A nanobody against ribosome-binding factor A from Aquificaceae faces a surface where greasy and charged side chains mingle across helix, strand and loop. The problem is to cover nonpolar area without stranding polar groups. All structures and binding effects here are computed, not measured.

Target: MSRKRERLSEQIREIIAGFVVENAPPDVGVVSITRVDLTKDGSMARVYFTVLPEENAKRVKEFLEENKKALISRIRKLRIKTIPHLEFEEDKELKIMEKLWGEDGKV

Starting nanobody: QVQLVESGGGLVQAGGSLRLSCAASGSDFSLYIIGWYRQAPGKQRELVAAIQNERSKYYADSVKGRFTLSRDNAKNTVYLQMNSLKPEDTAVYYCNVLLSRLYWGQGTQVTVSS

Backbone model:
């Protein structure tokens, strides 16, 4: 991933994470936006999330889908040429407790 | 960049209470999700509780009803109130930003004697 694409992906992640902090209803749980994978042409952004408790993943996906227009509106403020289509997916590749901040301090 | 410091551990008898503090420096502390973790000797580190804000908290089943998180954004501090402590709660307790790249601090030792 190029440096420019990496920076944009992180900017999008921060926007979505901030939206979740401000707007998520309390009954969805504690939500983290873990990463954003942006396609090479910038047309699609896969937004990965985790949630505690894990059984609330469906509720979180519904919340993000219901607010897709608001998220896109915030992303437009980055003044980017192509506004990506957003897809939301549970981050199943990340074993939250074992991988994030495990015994050896891996990040 | 945020830095987190744990404090408030100690030795307490079973049934007792302790209040742990997680103090942070840096801007935008209110945007961070703070997790408390613990690690007993020979066991894996486990998430005990997490707080996004006063309306969005998580507690592991083993501590639900006994531990309470609160957050004071003016002081950049998260508190873990631990009541009805059991010997099984004995561990080093750490705070960290949930799902963050931050390294673990030294933690604060909690020892519950029967």
């Amino acid at each position: 991933m190029s440096r420019k694409r990496e920076r944009l992906s992180e900017q999008i992640r921060e926007i979505i994470a901030g939206f979740v902090v401000e707007n998520a209803p309390p009954d969805v749980g504690v939500v983290s936006i873990t990463r954003v994978d942006l396609t090479k042409d910038g047309s699609m952004a896969r937004v990965y999330f985790t949630v505690l408790p894990e059984e609330n993943a469906k509720r979180v996906k519904e919340f993000l889908e219901e607010n897709k227009k608001a998220l896109i509106s915030r992303i437009r403020k980055l003044r980017i040429k192509t506004i990506p289509h957003l897809e939301f997916e549970e981050d199943k590749e990340l074993k939250i407790m074992e991988k994030l901040w495990g015994e050896d301090g891996k990040v | 960049q945020v830095q987190l410091v744990e404090s408030g551990g100690g030795l307490v008898q079973a049934g007792g209470s302790l209040r742990l503090s997680c103090a942070a420096s840096g801007s935008d502390f209110s945007l961070y999700i703070i997790g408390w973790y613990r690690q007993a000797p020979g066991k894996q580190r486990e998430l005990v509780a997490a707080i996004q804000n006063e309306r969005s908290k998580y507690y592991a089943d083993s501590v639900k009803g006994r531990f309470t998180l609160s957050r004071d954004n003016a002081k950049n501090t998260v508190y873990l109130q631990m009541n009805s402590l059991k010997p099984e709660d004995t561990a080093v307790y750490y705070c960290n930003v949930l799902l963050s790249r931050l390294y673990w601090g030294q933690g604060t030792q909690v020892t519950v004697s029967s």

Numbering runs sequentially along each chain, not by an antibody scheme. Every swap is in the binder, and each step is compared with the reference, the best design so far. Initially, binder I33 rests against target V30, binder L47, Y58 and L98 gather around target L52, and binder S100 and W104 hydrogen-bond to target W101.

Carrying I33L + Y103L, the binder is predicted to bind worse than the reference. In CDR1, I33 covers target V30, while Y103 in CDR3 has no lasting partner. The variant cannot be placed reliably, so contacts offer no explanation.

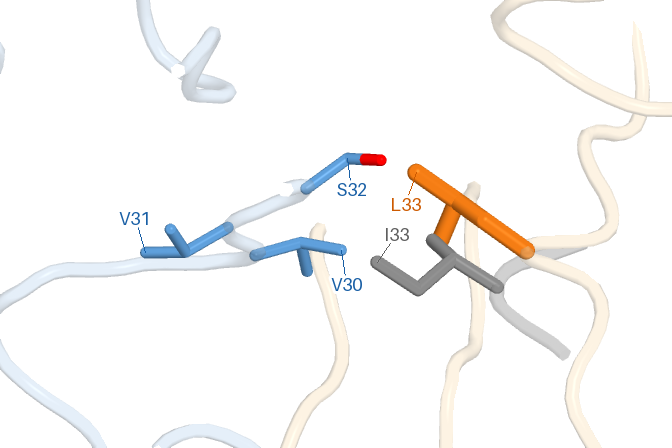
I33L near target V30, V31 and S32, with the old side chain gray, the new one orange and target residues blue. In every panel, a dashed line is a polar contact in that particular model; the description keeps to bonds found in a majority of the models.

Y58S + S100P is expected to lower affinity. Serine gives up the CDR2 ring lying against target L52 and P53, and proline has no backbone NH to donate where S100 bonds to target W101. Either could matter, but the new pose is uncertain.

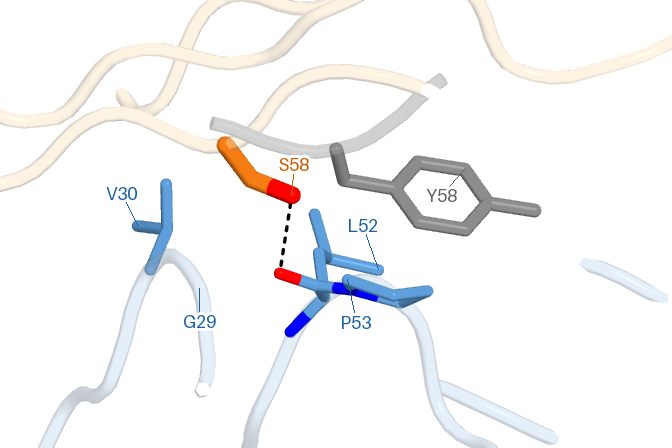
Y58S near target V30, L52 and P53.

Scoring places N53F + L99V below the reference. Binder N53 only brushes target V21, and L99 skims target S32, T34, L94 and W101. With no dependable model of the variant, the cause stays open.

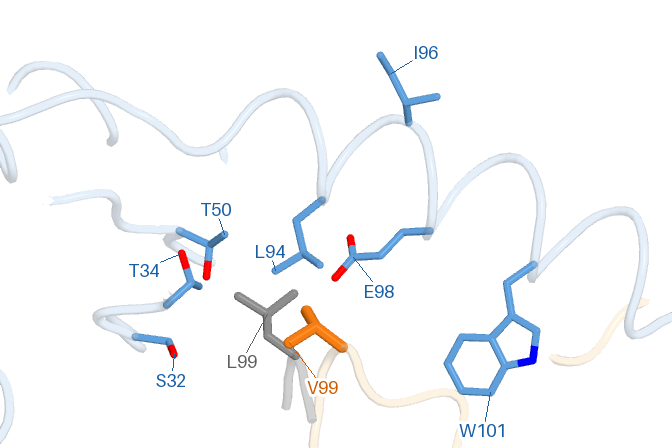
L99V near target S32, T34, L94 and W101.

With L31I + L99D, the binder is predicted to bind better and becomes the reference. Position 31 has no steady contact before or after. D99 hydrogen-bonds to target T50 and nestles against T50 and L94, despite the like charge of target E98 nearby. The pose shifts, bringing binder Q52 against target V21. A polar anchor replacing a loose leucine plausibly helps, though it is not tested alone.

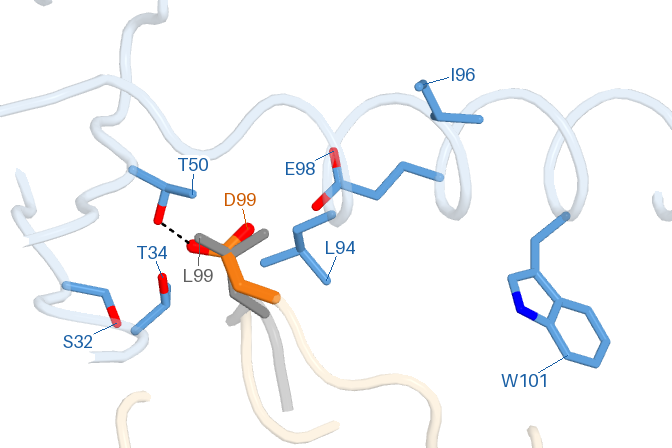
L99D near target T50, L94 and E98.

Q52R + Y58D + D99G + R101G is expected to lower affinity sharply. It puts charges where the binder meets target V21, V30 and L52, and removes the side chains that reach target T50 and M97. No trustworthy pose emerges to apportion the loss.

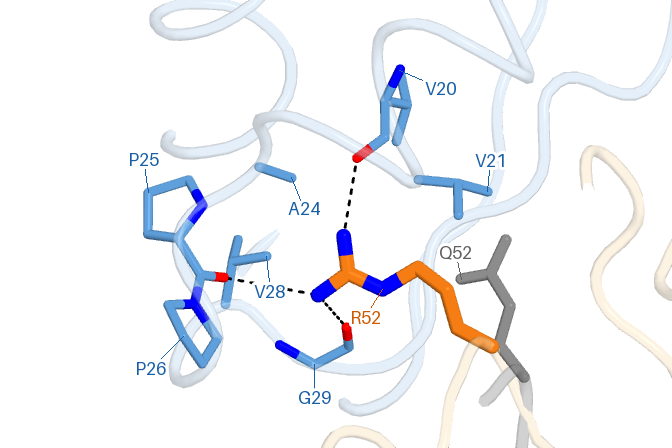
Q52R near target V20, V21 and G29.

The computed ranking puts A50L + K57N + Y58F + D99M below the reference. Binder L50 and N57 remain peripheral, and F58 keeps a ring against target L52 and P53. M99 loses the bond to target T50, and in a shifted pose binder L47 and L98 leave target L52. These losses likely outweigh a new contact between binder L98 and target L100.

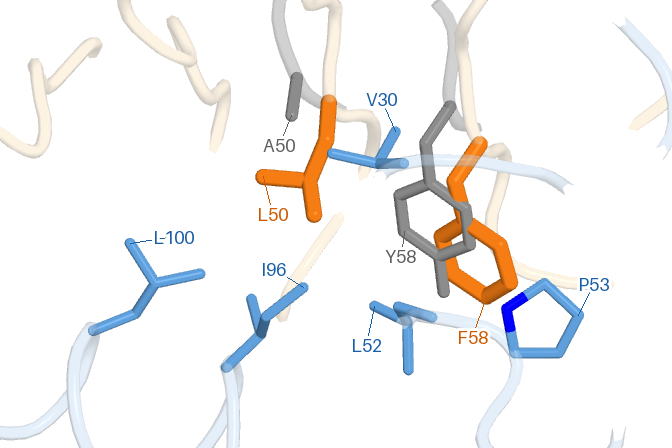
Y58F and A50L near target V30, L52 and P53.

Carrying Q52I + D99N, the binder is predicted to bind far worse. Isoleucine brings a beta-branched side chain to target V21 and V30, and asparagine removes the charge beside target T50. Both sound tolerable, and the unresolved pose leaves the drop unexplained.

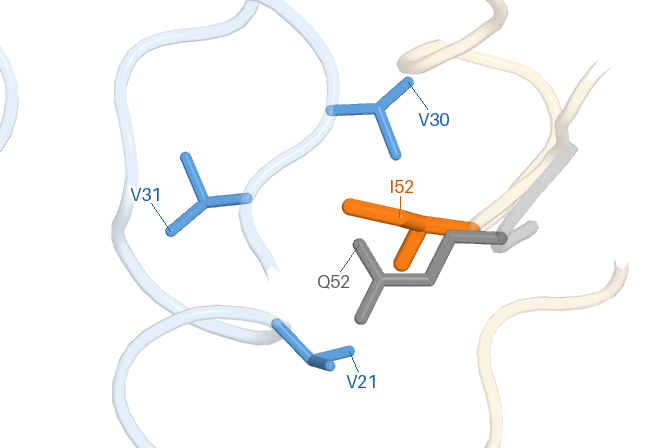
Q52I near target V21, V30 and V31.

I33V alone is expected to raise affinity and is carried forward. Isoleucine presses against target V30, V31 and S32, whereas valine only grazes target V21, V30 and V31. Less contact ranks higher, perhaps because the shorter side chain lets neighboring residues settle against this strand.

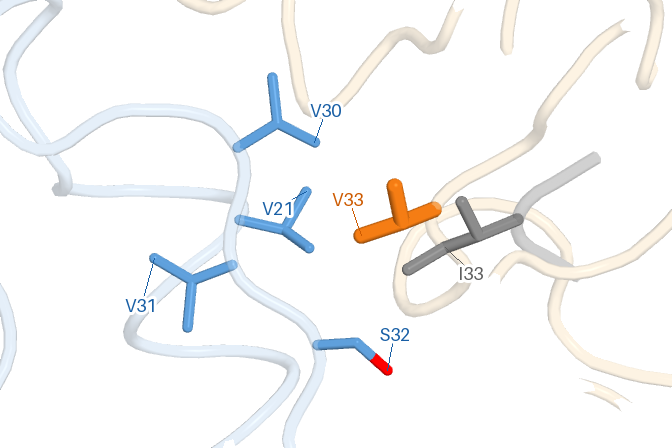
I33V near target V21, V30, V31 and S32.

Scoring places S56N level with the reference, which stays. Serine hovers over the target loop, while asparagine hydrogen-bonds to the backbone of target P25 and G29. Binder R55 gains bonds to the backbone of target E22 and A24, but binder Q52 loses its bond to target G29. The trade appears to even out.

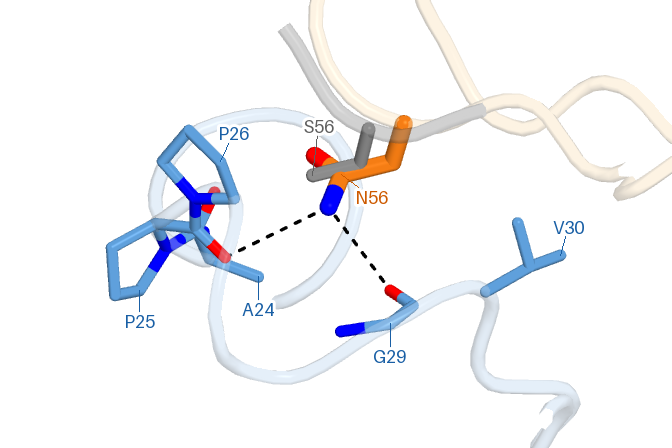
S56N near target P25, P26 and G29.

With R55N + S56I + L98K + Y103F, the binder is predicted to bind worse. Binder I56 covers target P26, G29 and V30, K98 keeps target L52 and hydrogen-bonds to target T50, and F103 stays out of contact. However, N55 retreats from target P26, and binder Q52 loses its hold on target G29 and V30, which may be the greater cost.

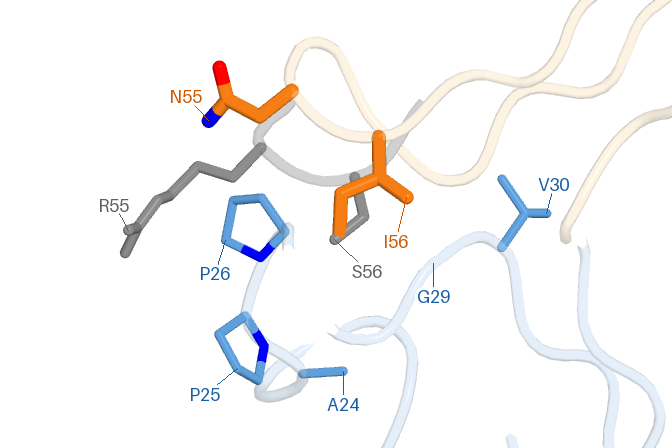
S56I and R55N near target P26, G29 and V30.

Q52K + R55E + D99L + R101G is expected to weaken binding greatly. The binder adopts a different pose: K52 abandons target V21 and V30 for a salt bridge with target D104, E55 leaves target P26, and L99 trades target T50 for E93, L94 and M97. G101 merely brushes target D37. The new contacts apparently cannot replace the original CDR2 site.

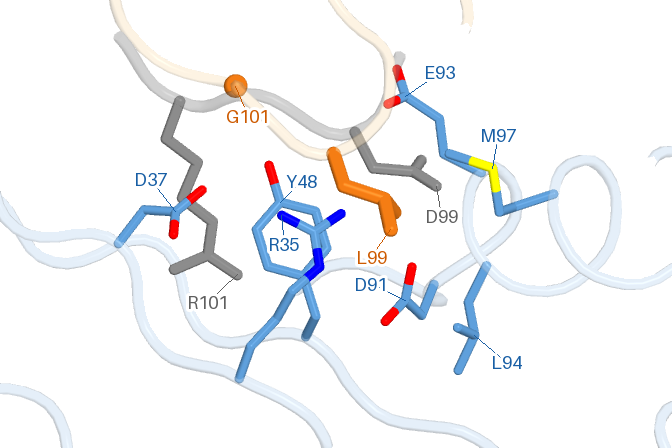
D99L and R101G near target D37, E93, L94 and M97, with the old binder laid onto the new pose.

Scoring places S56N + L98R + S100G + L102P above the reference, and all four swaps are kept. N56 again bonds to the backbone of target P25 and G29. R98 retains leucine's contact with target L52, adding a salt bridge to target E98 and a backbone hydrogen bond with target S32. Arginine's long stem and charged tip suit such mixed surroundings. P102 newly meets target W101, and G100 skims target T34. The pose shifts, and binder Q52 loses target G29 and V30. S56N was neutral alone, so the gain probably needs the CDR3 swaps.

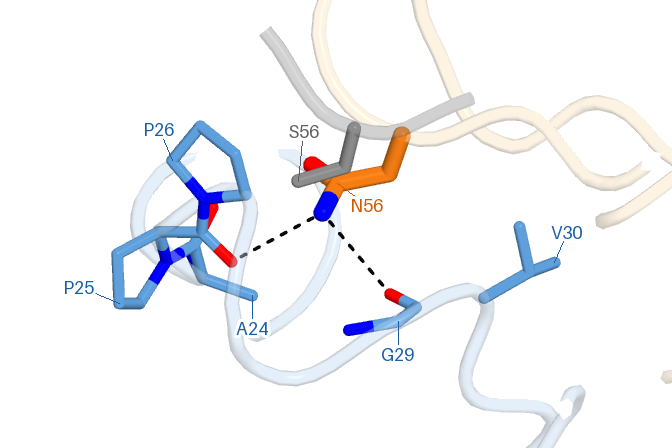
S56N near target A24, P25 and G29.

Carrying V33I + Q52R + R98L + R101G, the binder is predicted to bind far worse. The swaps restore the less favored isoleucine, put a charge beside target V21 and remove the salt bridge to target E98. R101 had only light contact with target M97. The pose is too uncertain to single out a cause.

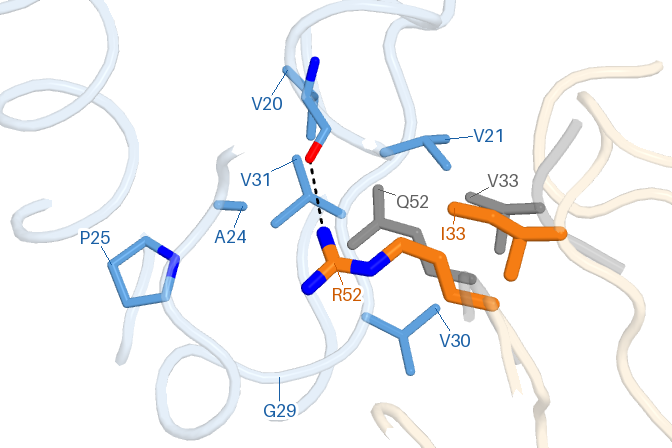
Q52R and V33I near target V21, V30 and V31.

N53T is expected to leave affinity intact, and the reference stands. Asparagine hydrogen-bonds to the backbone of target V21, whereas threonine leans against that residue. The two ways of holding it seem interchangeable.

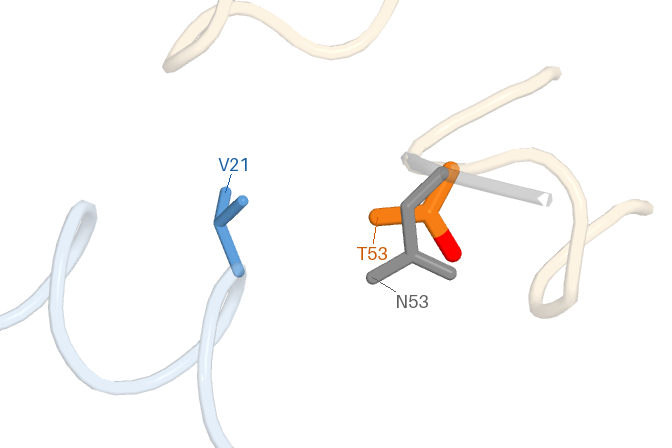
N53T beside target V21.

The computed ranking puts R98L + D99H + G100N + P102L level with the reference, so it is not adopted. L98 keeps target L52 but loses the salt bridge, L102 lets go of target W101, and N100 finds no partner. In the reference, D99 by now only skims target R13 and the S32 to T34 strand. H99 instead hydrogen-bonds to target T50 and E98 and lies against target L94, which may compensate.

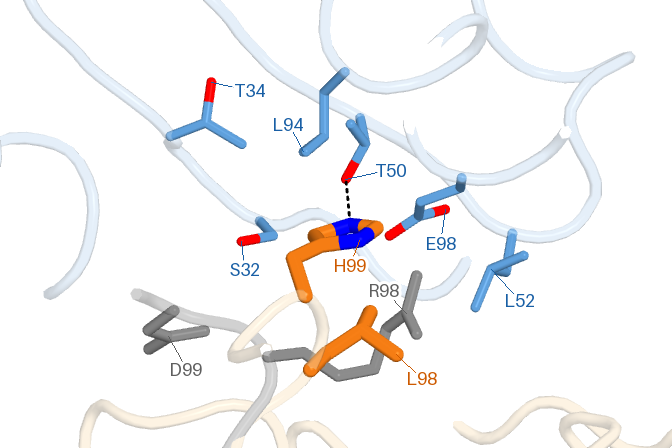
D99H and R98L near target T50, L52 and E98, with the old binder laid onto the new pose.

With R98G + D99K, the binder is predicted to bind worse. Neither new residue holds the target, so the links from position 98 to target S32, L52 and E98 vanish. Binder I31 gains target A17 and binder Y32 gains target R13, apparently too little in return.

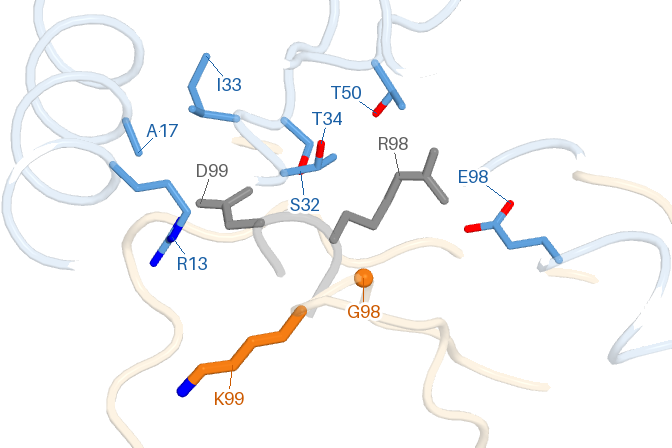
R98G and D99K near target R13, S32 and E98.

D28N + Q52L is expected to raise affinity and becomes the reference. Position 28 stays off the interface. Binder L52 gives up glutamine's hydrogen bond to the backbone of target V31 but spreads from target V21 onto V20 and V30, while binder R55 and N56 engage the adjoining loop more closely. Nonpolar fit is the likely gain. Since isoleucine here fared badly alongside D99N, shape may matter too.

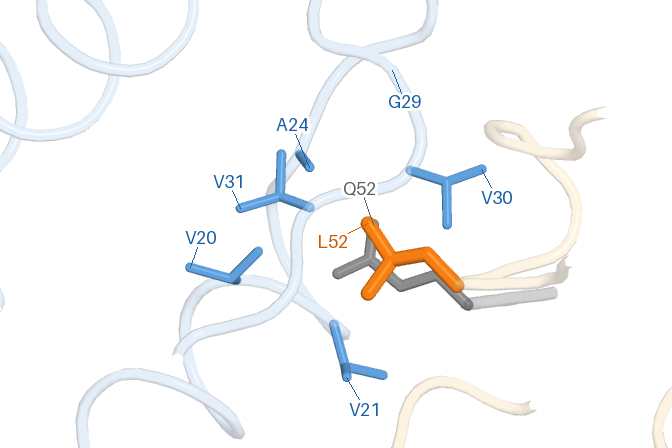
Q52L near target V20, V21 and V30.

Scoring places V33W + R98Y far below the reference. Tryptophan adds bulk where valine sits against target S32, and tyrosine cannot keep the salt bridge to target E98. Crowding is plausible, but no reliable pose confirms it.

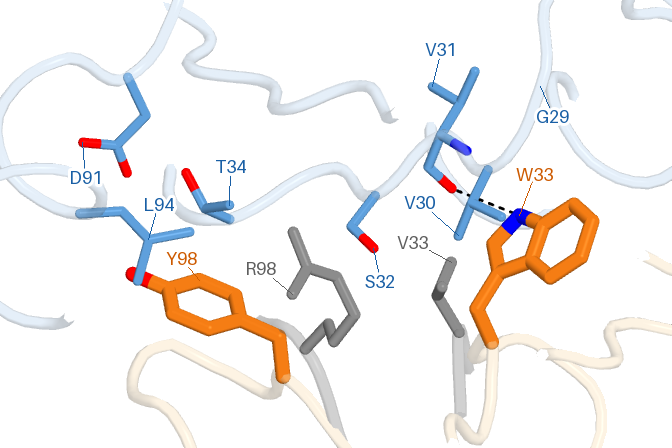
R98Y and V33W near target V30, S32 and T34.

The best design is the reference established by D28N + Q52L, which also carries L31I, I33V, S56N, L98R, L99D, S100G and L102P. It is predicted to bind far better than the start, with a confidently modelled interface.

Final nanobody: QVQLVESGGGLVQAGGSLRLSCAASGSNFSIYVIGWYRQAPGKQRELVAAILNERNKYYADSVKGRFTLSRDNAKNTVYLQMNSLKPEDTAVYYCNVRDGRPYWGQGTQVTVSS

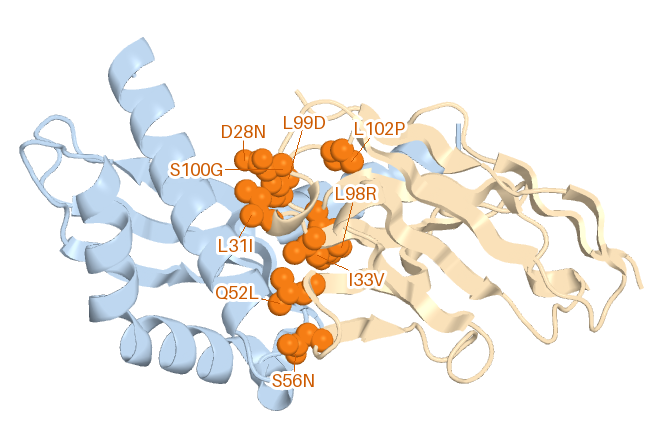
The final complex, with the target pale blue, the binder pale orange and side chains that differ from the start as orange spheres.

The predictions favor a binder whose CDR2 fits the target's valine cluster and loop. That means leucine at binder 52 against target V20, V21 and V30, with hydrogen-bonding residues at 53, 55 and 56 along the target backbone, although threonine also serves at 53. Binder 33 does best as a small valine beside target S32. Binder L47, an aromatic ring at 58 and the stem of R98 surround target L52, while binder P102 and W104 cover target W101.

Polar partners suit binder 98 and 99. In the final model R98 pairs with target E98 and D99 with target R13, though leucine and histidine at these positions ranked level in one combination. The predictions disfavor positive charge at binder 52, larger side chains at 33, loss of the ring at 58 and glycine at 98 or 99, but most of those warnings rest on combined swaps.